A minibinder against an ABM domain-containing protein from Hahella

Starting design: NSNLTKAELIALVEELAEEYPFSRAATRLAIFHVRELKEGESGDKILALLEKLVAKKEAGESDMDPDEREERRRQRQ

Target, the Hahella protein or one domain of it: MSQIVELVTFKLLPSADKGAFAQASEGVNAFVRDREGFLYRSLCENPKENSWTDIVYWRDMDAAKQAGEMFMTSELTRGFMSYIDPTSVTMRHLQVANDSGCSTTA

Computed backbone of the complex, before any changes:
């Protein structure tokens, strides 16, 4: 059973403040930490394309799917979603073939 | 006239998402924005968003996950 990378690329709505959007990401961090099968998240900005990519590692595809359904109605993720232009969003799920491992230090 | 209720707007999103189709991600976010409409607020921004999604599909743009596209093909056979 392979780990899954959920790769979501999008642009912000014209009225969105980038600093406020990045801060709203803390709600998403809180949300995913409670999800069954969550492994790691990194929200990335691509300034050259004026876009963002949210990269999330899940234990398996079922974990990613269940989290995706809960994401849409969670109070923790509401602010984050409000900044996203729905017409710009793409999503891909990738099977992890190899990685160097995740090291977490307290 | 933008007199559609939230339920009617969600139904419209779902109908168009099936017809064109829209990706699951785009559909879910569109429905989120319908749900965020305040009481008395016009649905015009939702209609504009849907028009833009339709226009992208008519122009041949695709942002749908290949697995999602394959799932739809199987449903039509």
């Amino acid at each position: 059973m392979s780990q899954i990378v959920e790769l979501v690329t999008f642009k912000l709505l014209p009225s969105a403040d980038k600093g406020a959007f990045a801060q709203a990401s803390e709600g998403v961090n809180a949300f995913v930490r409670d999800r069954e099968g969550f492994l790691y998240r990194s929200l990335c900005e691509n300034p050259k394309e004026n876009s963002w990519t949210d990269i999330v590692y899940w234990r398996d595809m079922d974990a990613a799917k269940q989290a995706g359904e809960m994401f849409m109605t969670s109070e923790l993720t509401r602010g984050f979603m409000s900044y996203i232009d729905p017409t710009s969003v793409t999503m891909r799920h990738l099977q992890v073939a190899n990685d160097s491992g995740c090291s977490t230090t307290a | 006239n933008s007199n559609l209720t939230k339920a009617e707007l969600i139904a419209l999103v779902e109908e168009l998402a099936e017809e064109y189709p829209f990706s699951r991600a785009a559909t879910r976010l569109a429905i989120f924005h319908v749900r965020e409409l305040k009481e008395g607020e016009s649905g015009d921004k939702i209609l504009a968003l849907l028009e833009k999604l339709v226009a992208k599909k008519e122009a041949g743009e695709s942002d749908m996950d290949p697995d999602e596209r394959e799932e739809r093909r199987r449903q039509r056979q």

The starting design, 77 residues long, presented mainly its second helix to the target. Its A25, R28, L29 and F32 met a largely nonpolar surface including target M72, M81, P86, V89 and M91, while H33 bonded to the backbone of target I84 and E36 paired with target R78. Helix 3 lay against target P86 and T87, and the following loop reached the strand bearing target T90 and R92. All structures and binding outcomes here are computational predictions, not measurements. Each design was made from the best so far, the incumbent, and compared with it. Residues are the binder's unless labelled as the target's.

Design 1. L53->M and K56->Q changed helix 3, where L53 touched target T87 and K56 bonded to its backbone; D65->T replaced a loop residue resting on target R92. The complex showed impaired predicted binding. M53 and Q56 still met target T87, but the hydrogen bond was gone, and both T65 and D63 left the strand. Either loss may have mattered.

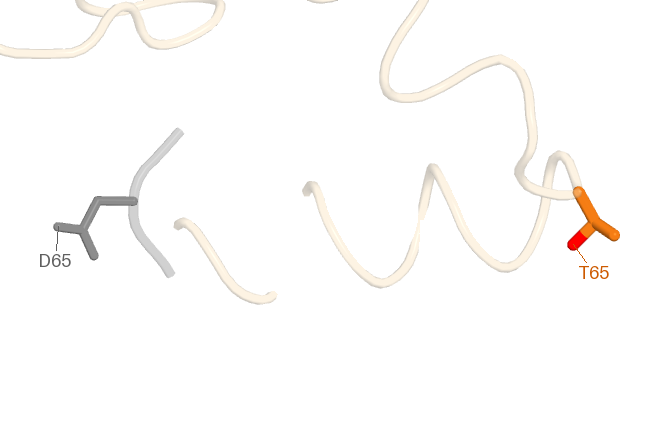
D65->T, with the old binder overlaid on the new pose and no target residue near enough to draw; close-ups show old side chains gray, new ones orange and target residues blue. Throughout, dashed lines are the polar contacts of just the one model drawn; the discussion ignores those that don't recur across predictions.

Design 2. A25->L enlarged a helix 2 residue facing target V89 and M91, and Q75->R altered helix 4, outside the interface. The pair increased predicted affinity and was carried forward. L25 kept the same partners, plausibly covering these nonpolar side chains more fully, while R75 made no lasting contact.

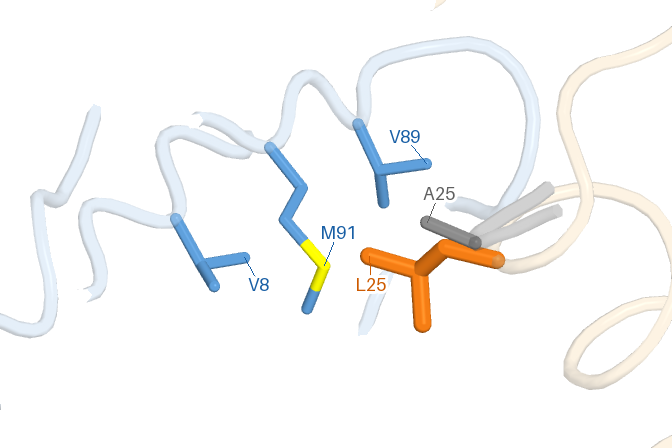
A25->L with target V8, V89 and M91.

Design 3. L53->Q made a contact with target T87 polar, and D65->E lengthened a residue that now only skimmed target M91, R92 and H93. The predicted change in binding was a large decrease. Neither new side chain engaged the target, and K52 and K56 also lost target T87. Helix 3 may need a hydrophobic residue at 53 to stay seated.

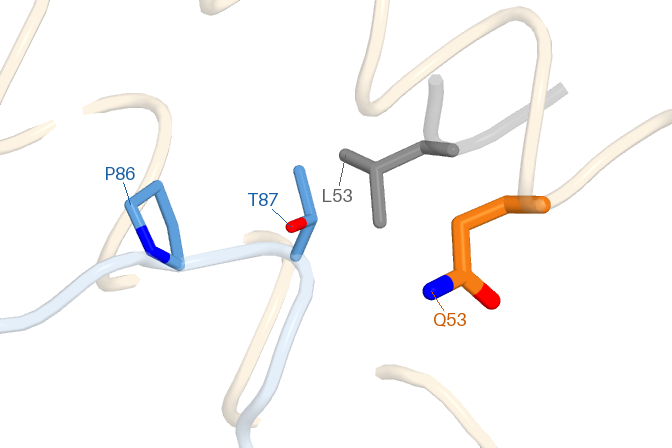
L53->Q with target P86 and T87.

Design 4. L29->V shortened the residue lying among target M81, P86 and V89, and E36->D shortened the partner of target R78. The model suggested that these mutations severely hindered recognition. No reliable binding mode emerged, perhaps because both side chains fell short of their partners.

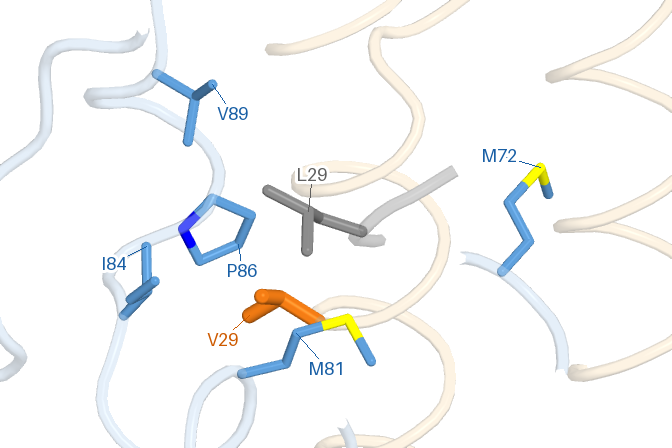
L29->V with target M72, M81, I84, P86 and V89.

Design 5. A30->L enlarged a helix 2 residue grazing target P86, and D65->E was tried again beside the target strand. Modelled binding rose, and both mutations were kept. L30 settled against target P86, while E65 lay along target R92 and hydrogen-bonded to target H93, including its backbone. Better burial of the proline and glutamate's longer reach could both have helped, although design 3 showed that E65 did not always engage.

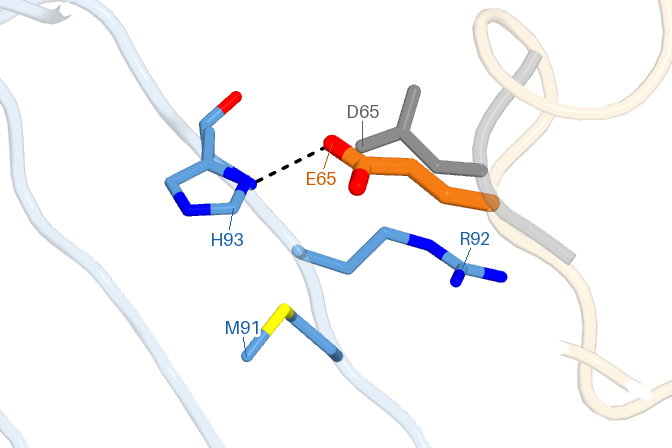
D65->E with target M91, R92 and H93.

Design 6. A26->S altered a residue at the edge of target P86 and V89. R28->D reversed the charge of one that touched target M72 and, in the incumbent, paired with target E69. Predicted binding came out about equal to the incumbent's, which was retained. D28 kept only the methionine contact, and S26 bonded to the backbone of target P86. Either the salt bridge mattered little or the new bond compensated.

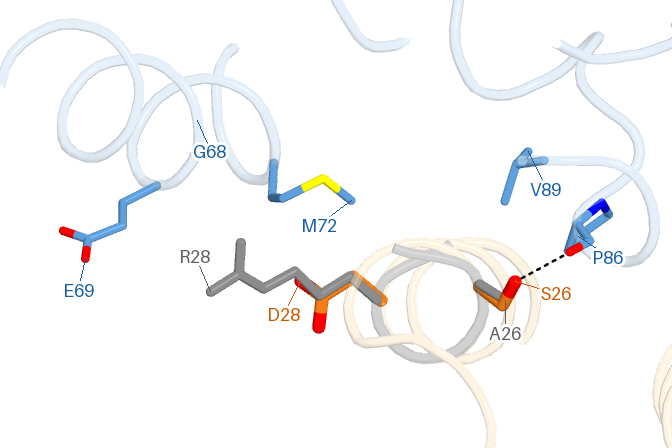
R28->D and A26->S with target E69, M72, P86 and V89.

Design 7. L25->I changed the branching against target V89 and M91, and H33->N replaced the residue touching target S82 and P86 and bonding to target I84. The complex showed essentially unchanged predicted binding, and the incumbent stood. I25 kept its partners, but N33 merely brushed target P86. R28 lost its salt bridge, while D63 gained a backbone bond to target R92, possibly offsetting the losses.

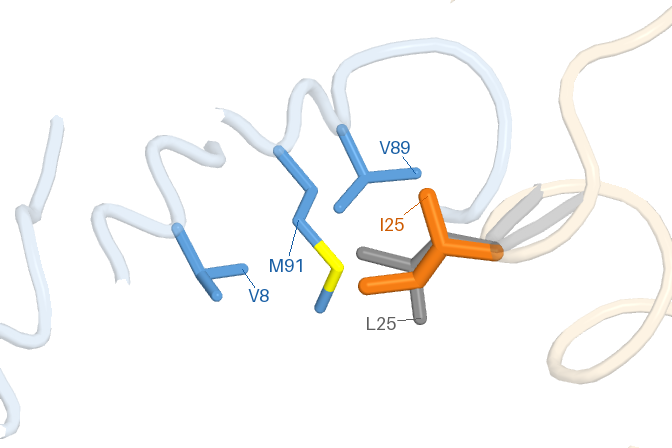
L25->I with target V8, V89 and M91.

Design 8. F32->M removed the ring lying against target R78, M81 and S82, and D63->W put bulk into the loop near target V89 and T90. Predicted affinity decreased sharply. The binder could not be placed with confidence; loss of the flat ring or crowding by tryptophan might have been responsible.

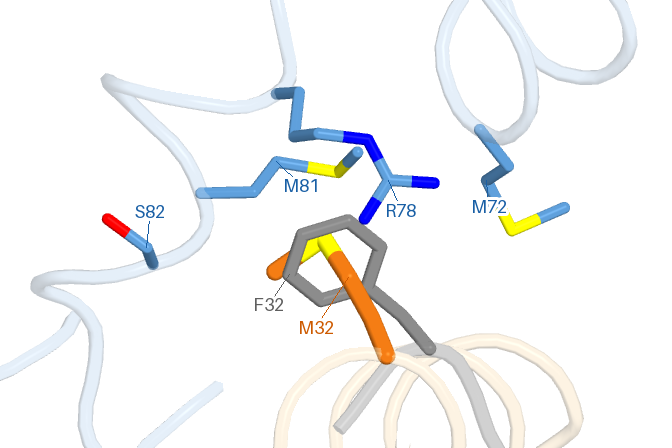
F32->M with target M72, R78, M81 and S82.

Design 9. A26->P, beside target P86 and V89, accompanied F32->I at the same aromatic contact. The computed effect on binding was a steep decline, again without a dependable placement. Proline probably distorted helix 2, and β-branched isoleucine may have been a poor substitute for the ring.

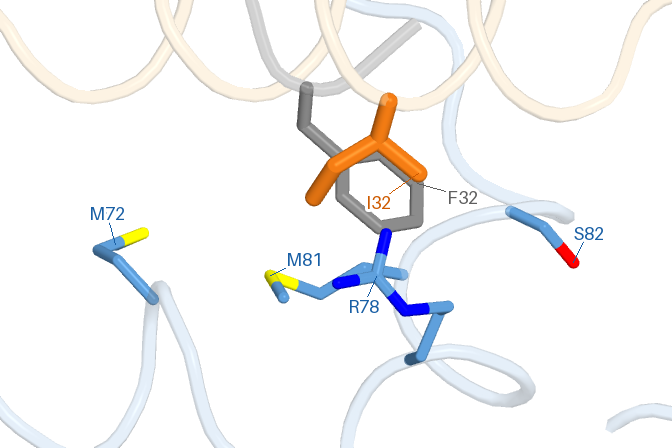
F32->I with target M72, R78, M81 and S82.

Design 10. L30->V trimmed a contact with target P86, and L49->E charged a helix 3 residue covering target P86 and T87. The model indicated poorer recognition. Both positions kept their partners, H33 shifted from target S82 to target L13, and K52 gained a hydrogen bond to target T87. Thinner nonpolar cover over the proline was a plausible cause.

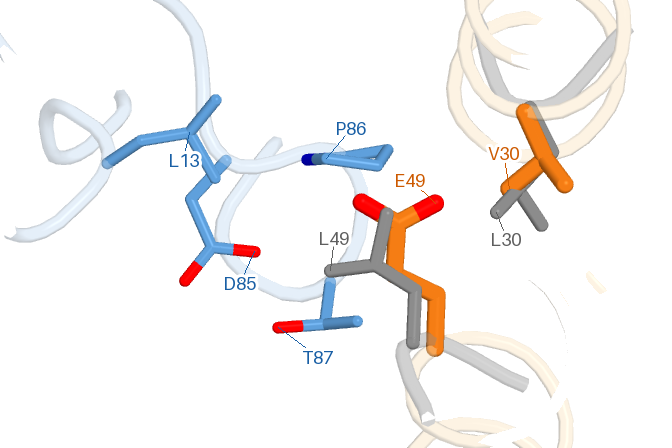
L49->E and L30->V with target L13, D85, P86 and T87.

Design 11. R28->Y replaced the arginine at target E69 and M72, and L49->Q the leucine over target P86 and T87. Modelled binding dropped steeply. Y28 lost the salt bridge but still touched the methionine, and Q49 kept its neighbours. Since designs 6 and 7 tolerated losing that bridge, polarity at 49 or a ring at 28 seemed likelier causes, though the contacts did not explain so large a drop.

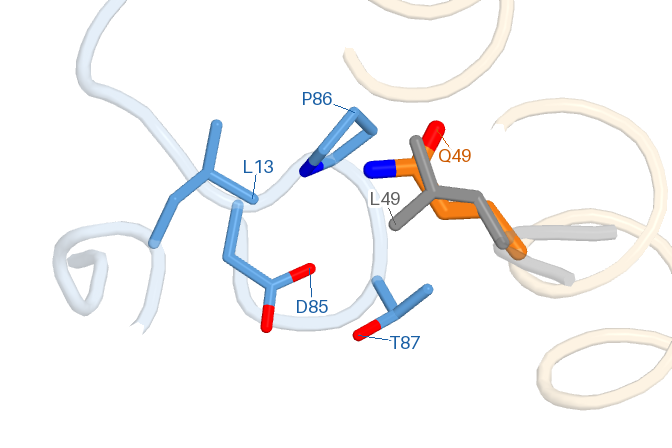
L49->Q with target L13, D85, P86 and T87.

Design 12. A26->R and L30->A changed residues beside target P86, and F32->L replaced the ring at target R78, M81 and S82. Predicted binding came out far weaker than the incumbent's. The binder sat differently, with R26 bonding to the backbone of target M72, A30 grazing that residue and L32 meeting target M91. Helix 2 apparently no longer matched its original site.

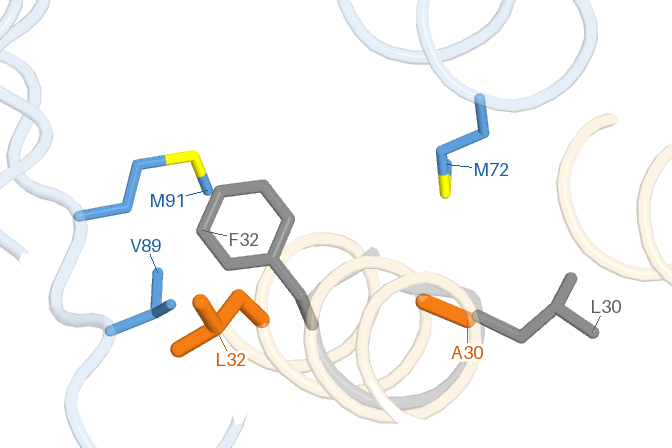
F32->L and L30->A with target M72, V89 and M91, the old binder overlaid on the new pose.

Design 13. L29->K introduced a charge among target M81, P86 and V89, while K38->Y changed a loop residue outside the interface. The complex showed severely impaired predicted binding and no credible arrangement. Burying lysine in this hydrophobic hollow was the likeliest cause.

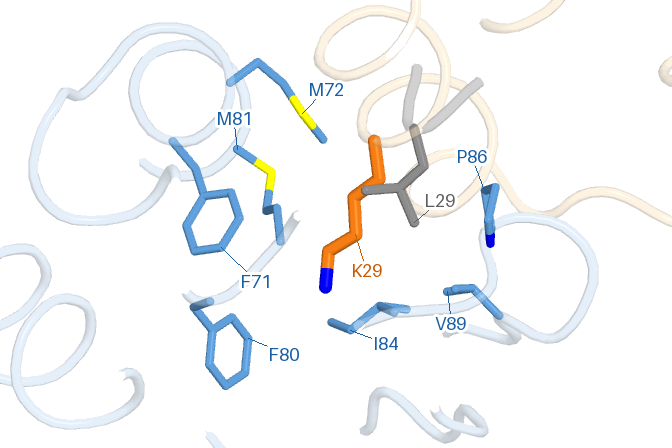
L29->K with target F71, M72, F80, M81, I84, P86 and V89.

Design 14. R28->W replaced the partner of target E69 and M72, and K56->L removed the hydrogen-bond donor to target T87. These changes decreased predicted affinity. W28 retained only the methionine, L56 scarcely reached the threonine, and E36 lost its packing against target R78. A new bond from K52 to target T87 apparently did not compensate.

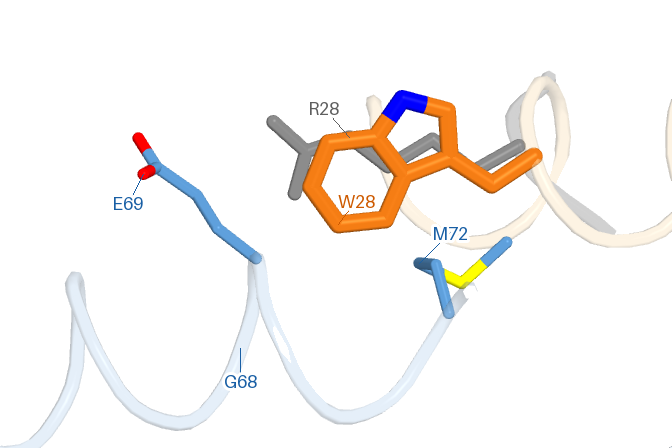
R28->W with target G68, E69 and M72.

Design 15. L25->A, L30->A and E65->D restored the starting residues opposite target V89 and M91, target P86, and target R92 and H93, respectively. The predicted change was a large loss of binding. A25 kept its partners, A30 hardly reached the proline, and D65 lost the bonds to target H93; R28 also lost its salt bridge. Because R75 remained, the result supported the longer interface side chains as a group.

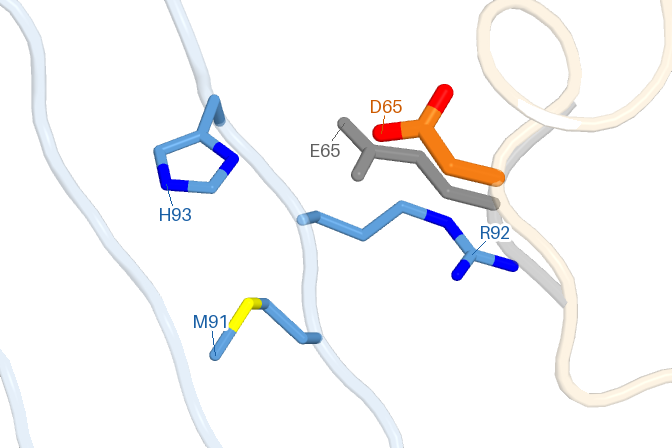
E65->D with target M91, R92 and H93.

Design 16. L30->Y and H33->W enlarged residues touching target P86, and K52->Y replaced a lysine that paired with target D85 and touched target T87. The model suggested greatly hindered recognition and found no convincing placement. So many large rings probably overcrowded the area around the proline.

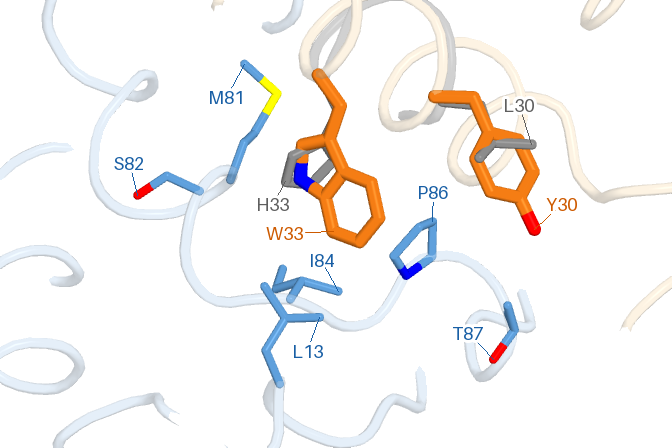
H33->W and L30->Y with target L13, M81, S82, I84, P86 and T87.

Design 17. K52->L removed the charge facing target D85, and D63->I changed the loop residue skimming target V89 and T90. Modelled binding fell. L52 still touched target T87 but could form no salt bridge. I63 made no stable contact and E65 lost target R92 and H93, suggesting that the loop had shifted.

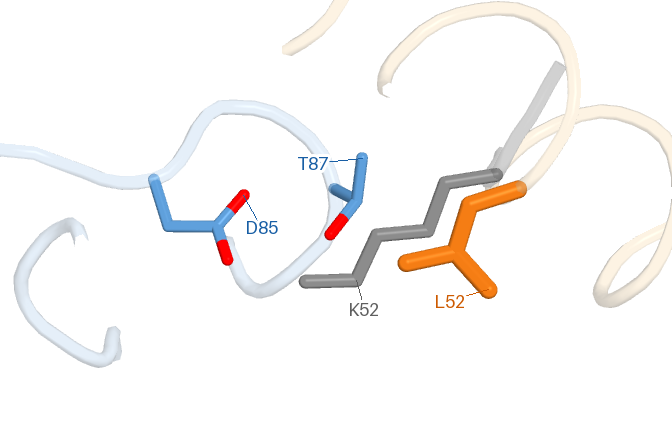
K52->L with target D85 and T87.

Design 18. L53->Y placed a ring against target T87, while L4->M in an early loop and R69->E in helix 4 changed residues outside the interface. Predicted binding came out stronger than the incumbent's, and all were kept. Y53 maintained the contact, perhaps offering a broader, firmer surface than leucine, methionine or glutamine. The other new residues did not engage the target, but indirect contributions could not be excluded.

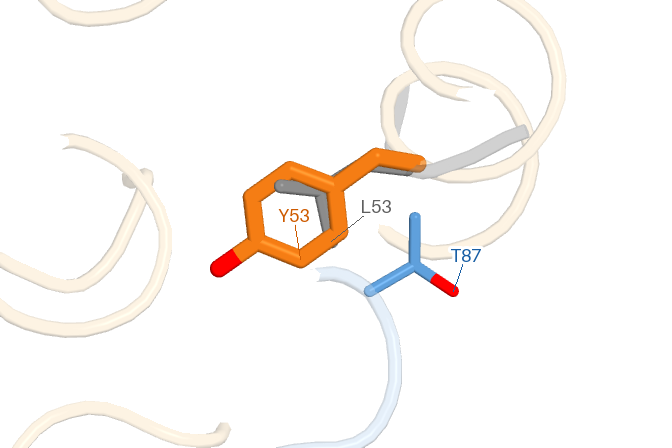
L53->Y with target T87.

Design 18 was the best overall, combining L4->M, A25->L, A30->L, L53->Y, D65->E, R69->E and Q75->R. It had a confidently modelled interface and far better predicted binding than the start.

Final design: NSNMTKAELIALVEELAEEYPFSRLATRLLIFHVRELKEGESGDKILALLEKYVAKKEAGESDMEPDEEEERRRRRQ

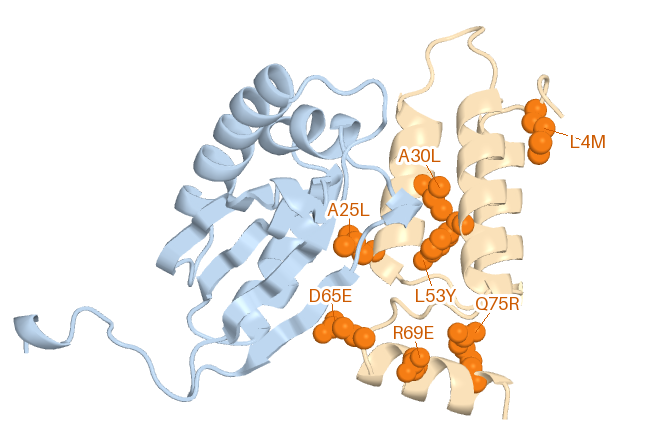
The final complex, with the target pale blue, the binder pale orange and side chains differing from the start as orange spheres.

The predictions favored a hydrophobic helix 2 fitted closely to this target: leucine or isoleucine at 25 against target V89 and M91, leucine at 29 among target M81, P86 and V89, leucine at 30 over target P86, and phenylalanine at 32 against target R78, M81 and S82. On helix 3, they favored leucine at 49 and tyrosine at 53, covering target P86 and T87. Around this core, they favored long polar side chains: E36 for target R78, K52 for target D85, K56 for the backbone of target T87, and E65 for target R92 and H93. The polar bonds of R28 and H33 appeared more dispensable.

Because mutations were always tested together, individual preferences remain inferences. On that basis, the predictions argued against shortening or charging 29, shrinking 30, replacing F32, making 49 polar, and placing glutamine at 53 or proline within helix 2. They also disfavored large rings at 28 or clustered at 30, 33 and 52, and hydrophobic residues at loop position 63.